Scientist: A methionine, with its long, oily side chain, sits on a helix in the middle of the site. The target is an acyl carrier protein from Paenibacillus, and the binder is a nanobody.

The target sequence: MEHSEAAVLIRGFIGKHLVVFDDDATFTDEDHIFQMGFVNSLFAMEMVGFVEREFGITVEGDDLDIANFSSVRNILRFVEQKRTVM

The starting nanobody: QVQLVESGGGLVQAGGSLRLSCTASGRTDSIEIMAWFRQAPGKERDRVSAIEWSDGRTWYHDSVKGRFTISRDNAKNTVYLQMNSLKPEDTAVYYCAALAIDPDRPTKFSIYWGQGTQVTVSS

Computed backbone of the complex, before any changes:
Amino acid sequence: MEHSEAAVLIRGFIGKHLVVFDDDATFTDEDHIFQMGFVNSLFAMEMVGFVEREFGITVEGDDLDIANFSSVRNILRFVEQKRTVM
Amino acid sequence: QVQLVESGGGLVQAGGSLRLSCTASGRTDSIEIMAWFRQAPGKERDRVSAIEWSDGRTWYHDSVKGRFTISRDNAKNTVYLQMNSLKPEDTAVYYCAALAIDPDRPTKFSIYWGQGTQVTVSS
Repeated sequence: MEHSEAAVLIRGFIGKHLVVFDDDATFTDEDHIFQMGFVNSLFAMEMVGFVEREFGITVEGDDLDIANFSSVRNILRFVEQKRTVM
Repeated sequence: QVQLVESGGGLVQAGGSLRLSCTASGRTDSIEIMAWFRQAPGKERDRVSAIEWSDGRTWYHDSVKGRFTISRDNAKNTVYLQMNSLKPEDTAVYYCAALAIDPDRPTKFSIYWGQGTQVTVSS
């Protein structure tokens, strides 16, 4: 399923940008990765570029809200929303 | 709106040094973090260094630690990247970036990019 493939890519990208020093650190798709301190504001810059490149979508100014990028689930929902917008 | 202007790029011999500058103008009081990215030909843009505006905490990519230093001048709204011991693999277009938080809607943010400045390191 394209949805599960997207989740794998998003989890992988987050995992490469963790700022916590624990190789066993884990998060669920619902975890708020900014509130947990797992990523920082530099990650927000990189996540916007990642979703545009990997999913062929355009992130517009109104989309720049932490709520859209705060968890795997929220990023997936955002990507699905942008892919269905005419 | 925030505008970012880079300067300081150029051609330098391996082992040499350059200092990049990025001056922010406009509504700069909302900036949370400023960063340098670089993009080499045929590669994706990659993070180089960052500085948090409020407390000055810095971050460096492992490939530049010990060689590059990010700093800021709050009075000039300027960040610097001092690049020492330059190598040919440092050749890239270097971009300044800023992330700003909307003070009225603190979950909202904006990302601004400069035009880029070319750094070429010859052997």

Colleague: That is the target's Met45, with Ser41, Leu42 and Val48 nearby and a loop carrying Leu64 and Asp65. Numbering runs sequentially along each chain, with no antibody scheme. All structures and outcomes here are computed, not measured.

Scientist: The first trial is I33A/T107S. True or false: it weakens predicted binding.

Colleague: True, it comes out weaker, with no reliable pose. The binder's Ile33, in CDR1, rests against the target's Ser41, while Thr107, in CDR3, hydrogen-bonds to Asp65 and pairs backbones with Ile66. Both substitutions trim side-chain carbon, and either could be responsible. The starting design remains the current lead.

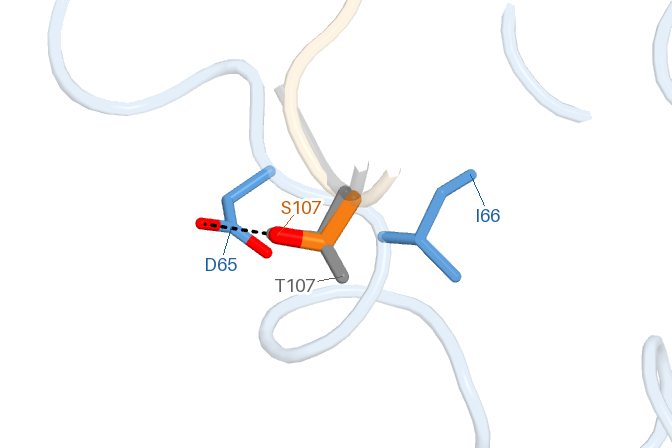
T107S beside Asp65 and Ile66, with the old side chain gray, the new one orange and the target's residues blue. Throughout, dashed lines are the polar contacts of just the one model drawn; the description keeps to bonds found in a majority of the models.

Scientist: Judge A35L/F109V: does predicted binding drop?

Colleague: Yes, steeply, and the pose becomes uncertain. The binder's Phe109, in CDR3, lies among the target's Ala44, Leu64, Asp65, Ile66 and Phe69, a space valine probably cannot fill. Ala35, in CDR1, only grazes the target's Leu42 and Met45, but leucine might crowd them.

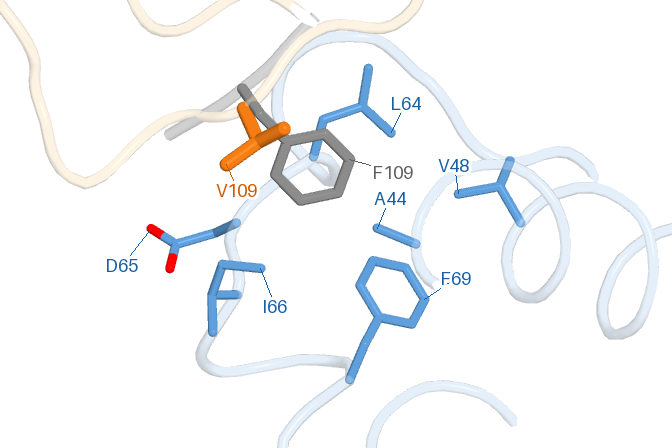
F109V, laid onto the earlier design's pose, among Ala44, Leu64, Ile66 and Phe69.

Scientist: How does I33L/E52F compare with the current lead in predicted affinity?

Colleague: It outperforms it and takes its place. The binder's Leu33 keeps the contact with Ser41 and also reaches the target's Leu42 and Met45. In CDR2, Glu52 has no steady partner, whereas Phe52 lies against the target's Asn40. Both plausibly bury more surface, and I cannot divide the credit.

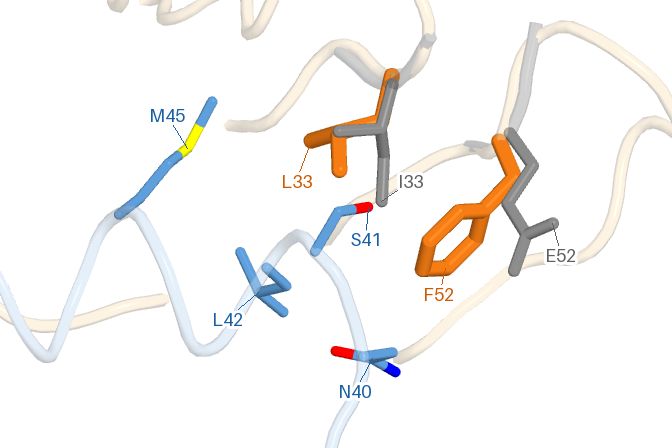
I33L/E52F with the target's Asn40, Ser41, Leu42 and Met45.

Scientist: What does E32D/R57T do to the modelled bound state?

Colleague: It stabilises it, so both substitutions carry forward. The binder's Glu32, in CDR1, hydrogen-bonds to the target's Ser41 in the starting design but has no steady contact in the current lead. Asp32 restores that bond, perhaps because its shorter arm positions the carboxylate better. CDR2 position 57 makes no lasting contact as arginine or threonine, though it could matter indirectly.

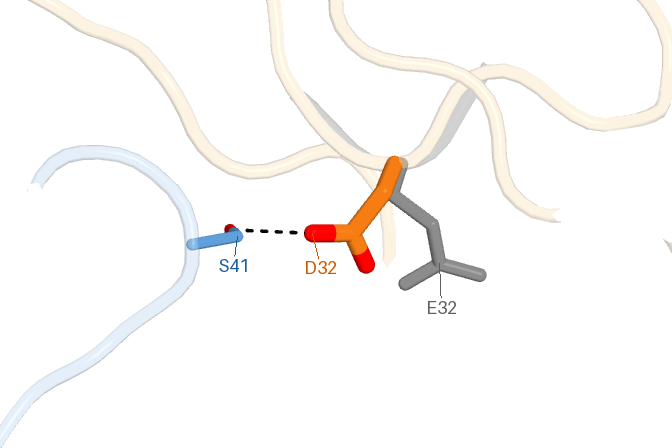
E32D next to the target's Ser41.

Scientist: True or false: W59V/A98I makes a weaker predicted binder.

Colleague: False, it is predicted to be stronger and becomes the current lead. The binder's Val59, in CDR2, meets the target's Leu42 just as tryptophan does, so that contact apparently needs no large ring. CDR3 position 98 only brushes Met45 as alanine or isoleucine. The contacts do not explain the gain.

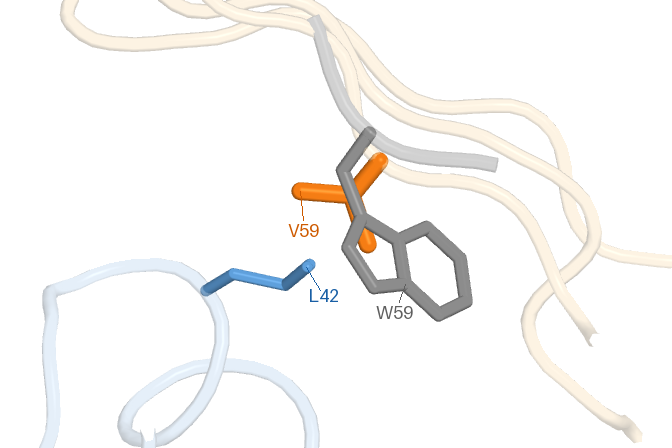
W59V beside the target's Leu42.

Scientist: Judge L99I/I111M: does expected binding fall?

Colleague: Yes, sharply. Both CDR3 positions keep their partners: the target's Ser41 and Met45 for position 99, Met45 and Val48 for position 111. Elsewhere, though, the binder's Leu33 loses Met45 and Phe109 loses a contact with Val48 that it has in the current lead. Shape seems to matter here as well as hydrophobicity.

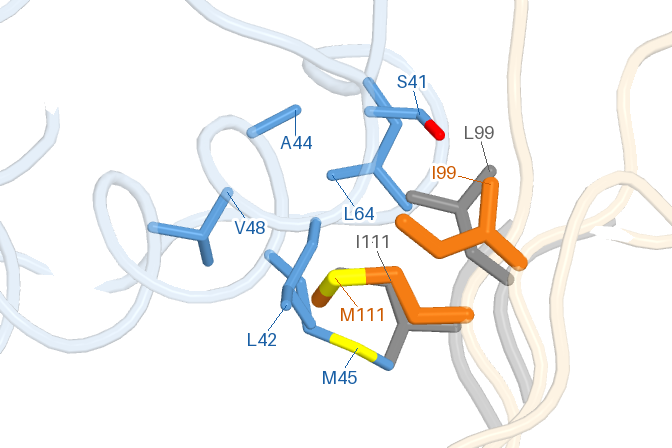
L99I/I111M around the target's Ser41, Met45 and Val48.

Scientist: Where does A50P/F109L stand against the current lead?

Colleague: Far short in predicted affinity, with no trustworthy pose. The binder's Ala50, in CDR2, touches the target's Leu42, and proline may distort its strand by removing a backbone hydrogen-bond donor. Leucine at 109 is hydrophobic but lacks the broad, flat ring. Either change could do the damage.

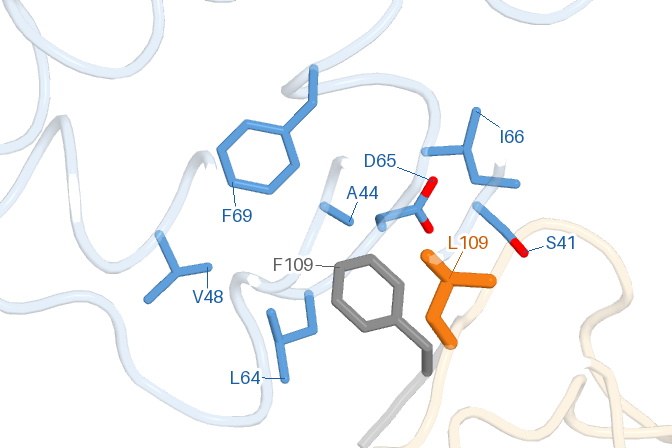
F109L among the target's Ala44, Val48, Leu64, Ile66 and Phe69.

Scientist: How would you characterise the impact of A50V/L99F on the modelled complex?

Colleague: It is destabilised. The binder's Val50 still meets the target's Leu42, and Phe99 adds Ala44 to Ser41 and Met45. But the binder's Val59 comes away from Leu42, so the added bulk may be displacing its neighbours.

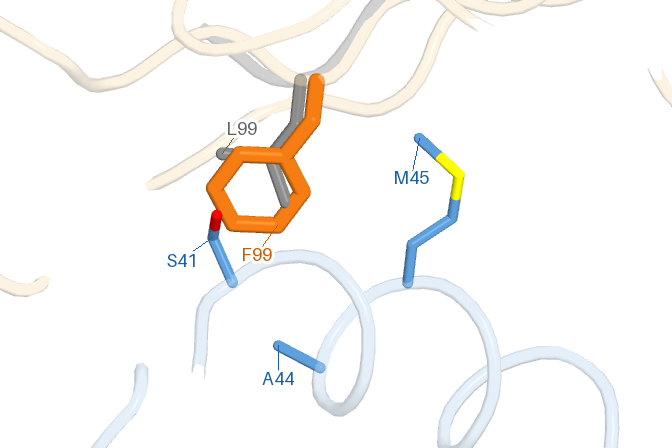
L99F with the target's Ser41, Ala44 and Met45.

Scientist: True or false: L33I/F52E lowers predicted affinity.

Colleague: True, and by a lot. This undoes the earlier pair of substitutions. The binder's Ile33 holds the target's Ser41 and Leu42 but misses Met45, and Glu52 only skims Asn40. That supports the value of Leu33 and Phe52 together, without separating them.

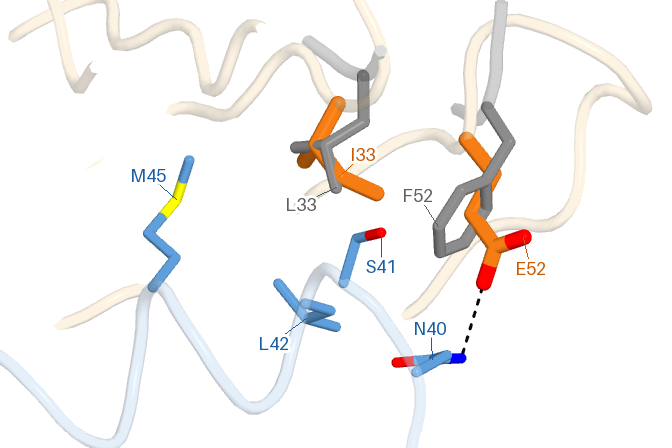
L33I/F52E facing the target's Asn40, Ser41, Leu42 and Met45.

Scientist: Judge D32I/I111R: does modelled binding drop?

Colleague: Yes, heavily, and no dependable pose emerges. Isoleucine cannot make the hydrogen bond that the binder's Asp32 forms with the target's Ser41. Arginine brings a charge to where Ile111 covers the target's nonpolar Met45 and Val48. Both are plausible costs.

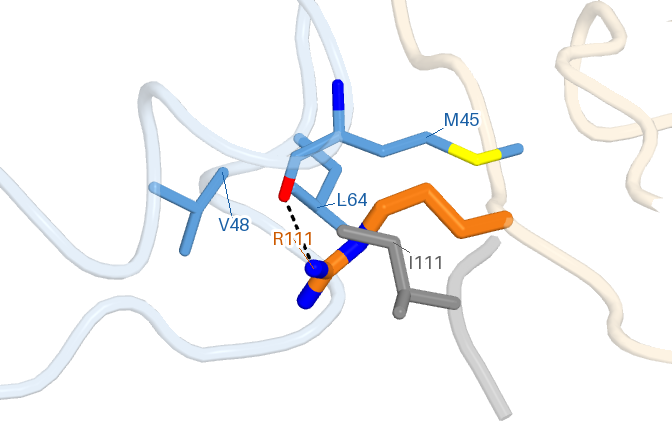
I111R near the target's Met45, Val48 and Leu64.

Scientist: How does I98A/L99Y compare with the current lead?

Colleague: It falls short in predicted affinity. The binder's position 98 stays at the fringe of the target's Met45, and Tyr99 keeps leucine's partners, Ser41 and Met45. The binder's Ala97, however, loses Met45. The ring may crowd that spot, or giving up Ile98 may contribute.

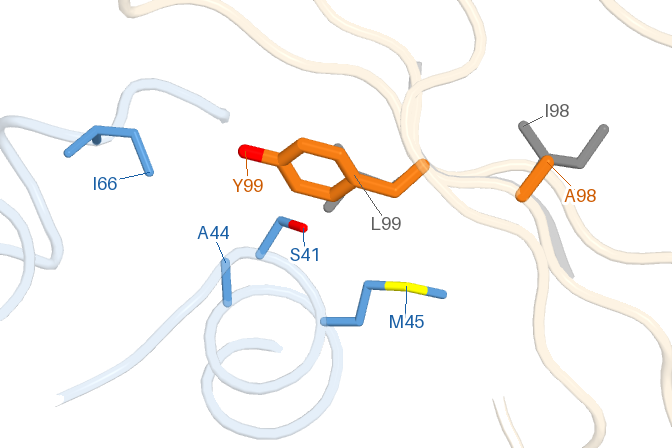
I98A/L99Y with the target's Ser41, Ala44, Met45 and Ile66.

Scientist: What is the effect of F52E/D104R on the computed bound state?

Colleague: It is greatly destabilised. The binder's Glu52 gives up the target's Asn40, while Leu33 loses Met45 and Val59 loses Leu42. CDR3 position 104 has no steady target contact with either charge. I suspect Phe52 supports the surrounding packing, though the charge reversal could also act indirectly.

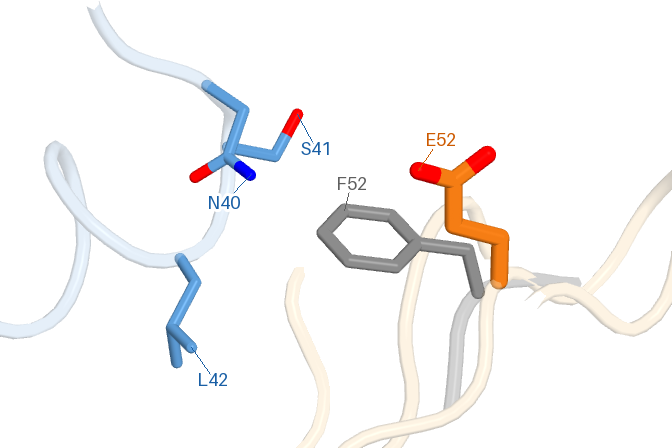
F52E near the target's Asn40, Ser41 and Leu42.

Scientist: True or false: F52R/F109L is expected to bind more weakly.

Colleague: True, much more weakly, and its placement is unresolved. The binder loses one aromatic ring at the target's Asn40 and another beside Ile66 and Phe69. Both variants with Leu109 fare badly, which casts suspicion on it, but each carries a second substitution.

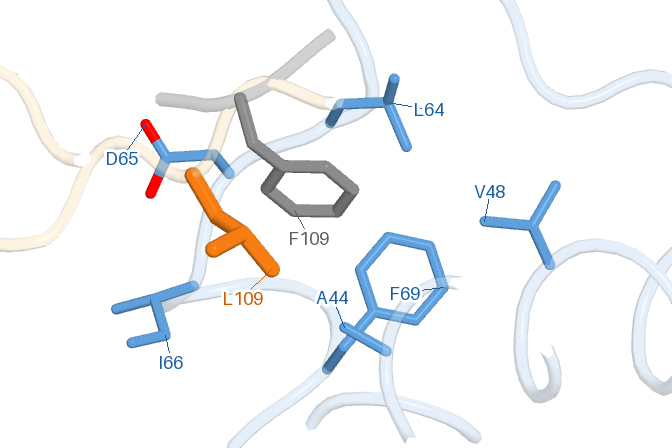
F109L with the target's Ala44, Leu64, Asp65, Ile66 and Phe69.

Scientist: Judge F52H/I111H: does predicted binding decline?

Colleague: Yes, by a wide margin. The binder's His52 leaves the target's Asn40 and just grazes Ser41, while His111 keeps Met45 and Val48 and adds Leu64. The packing rearranges: the binder's Phe37 trades Met45 for Leu42 and Trp113 gains Met45, but Leu33 loses Met45 and Val59 loses Leu42. Polar rings may be poor substitutes on this oily surface.

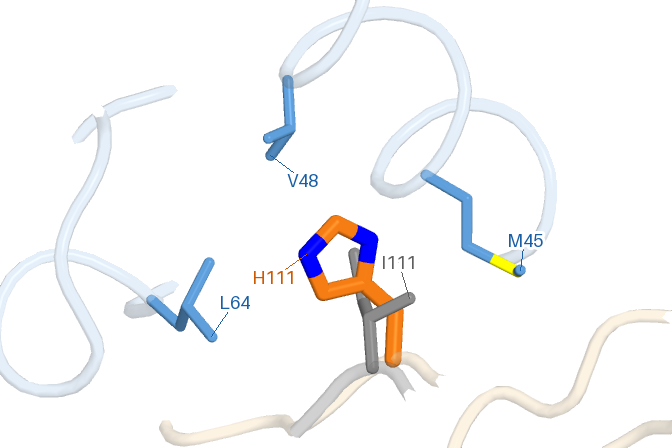
I111H against the target's Met45, Val48 and Leu64.

Scientist: How does L99F/K108Y measure up to the current lead?

Colleague: Its predicted affinity is lower, despite new contacts. In CDR3, the binder's Lys108 lies along the target's Asp65 and hydrogen-bonds to the backbone of Asp62. Tyr108 instead hydrogen-bonds to Asp65 and leans on Asp62, Leu64 and Asp65. The binder's Arg105 gains a salt bridge to Asp62, Phe37 gains Leu42, and Phe99 again reaches Ala44. Yet Val59 loses Leu42, as in the other Phe99 variant, and Ala97 loses Met45, so crowding may outweigh the gains.

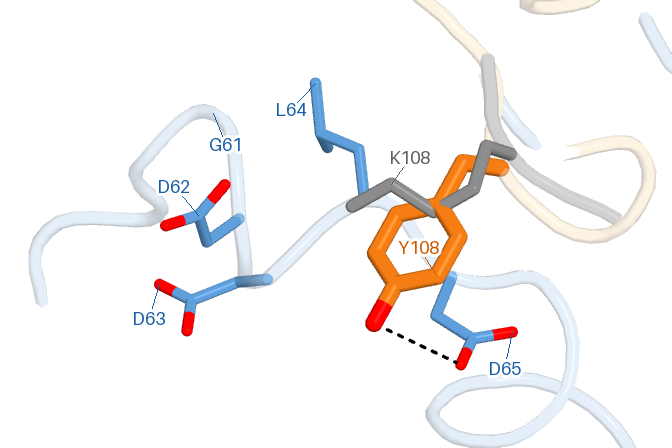
K108Y beside the target's Asp62, Leu64 and Asp65.

Scientist: How would you describe the impact of T107H/F109Y on the modelled bound state?

Colleague: It is strongly destabilised. The binder's His107 preserves the hydrogen bonds to the target's Asp65 and Ile66 and also rests on Asp65, with which Lys108 gains a salt bridge. Tyr109 keeps Ala44 and the backbone bond to Leu64 but loses its packing against Val48, Leu64, Asp65, Ile66 and Phe69. The added hydroxyl probably does not fit that largely nonpolar pocket.

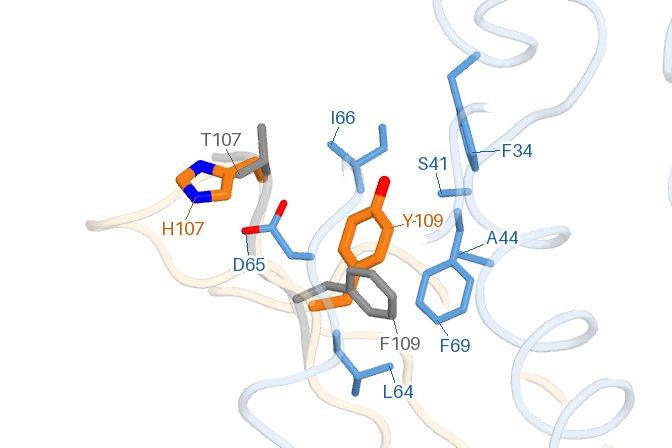
T107H/F109Y with the target's Ala44, Leu64, Asp65, Ile66 and Phe69.

Scientist: Which design is best overall?

Colleague: The one carrying E32D/I33L/E52F/R57T/W59V/A98I. It is predicted to bind far better than the start, with a confidently modelled interface.

Its sequence: QVQLVESGGGLVQAGGSLRLSCTASGRTDSIDLMAWFRQAPGKERDRVSAIFWSDGTTVYHDSVKGRFTISRDNAKNTVYLQMNSLKPEDTAVYYCAILAIDPDRPTKFSIYWGQGTQVTVSS

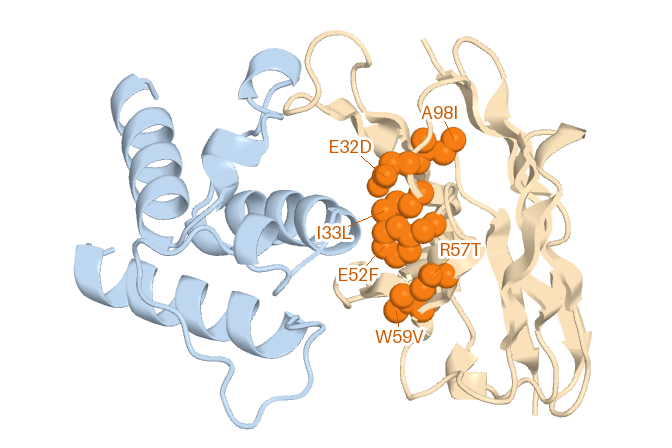
The whole final complex, with the target pale blue, the binder pale orange and side chains that differ from the start as orange spheres.

Scientist: So what does this target want from a binder?

Colleague: The predictions favor closely fitted hydrophobic cover over the target's Leu42, Met45 and Val48. The binder supplies it with leucines at 33 and 99, isoleucine at 111, small side chains at 50, 59 and 97, and the framework's Phe37. They also favor phenylalanine at 109, in the pocket by the target's Ile66 and Phe69, and at 52, against Asn40.

Polar contacts belong around the rim. The binder's Asp32 bonds to Ser41, Thr107 to Asp65 and Lys108 to the Asp62 backbone, while positions 107 and 109 pair backbones with Ile66 and Leu64. The framework's Glu44 and Arg47 form salt bridges with the target's Arg53 and Glu46.

Since substitutions come in pairs, individual blame is inferred. Still, the predictions argue against shrinking Phe109 or adding a hydroxyl to it, against charged or polar side chains at 52 and 111, and against aromatic rings at 99. Extra contacts are a poor trade when the packing around Leu42 and Met45 loosens.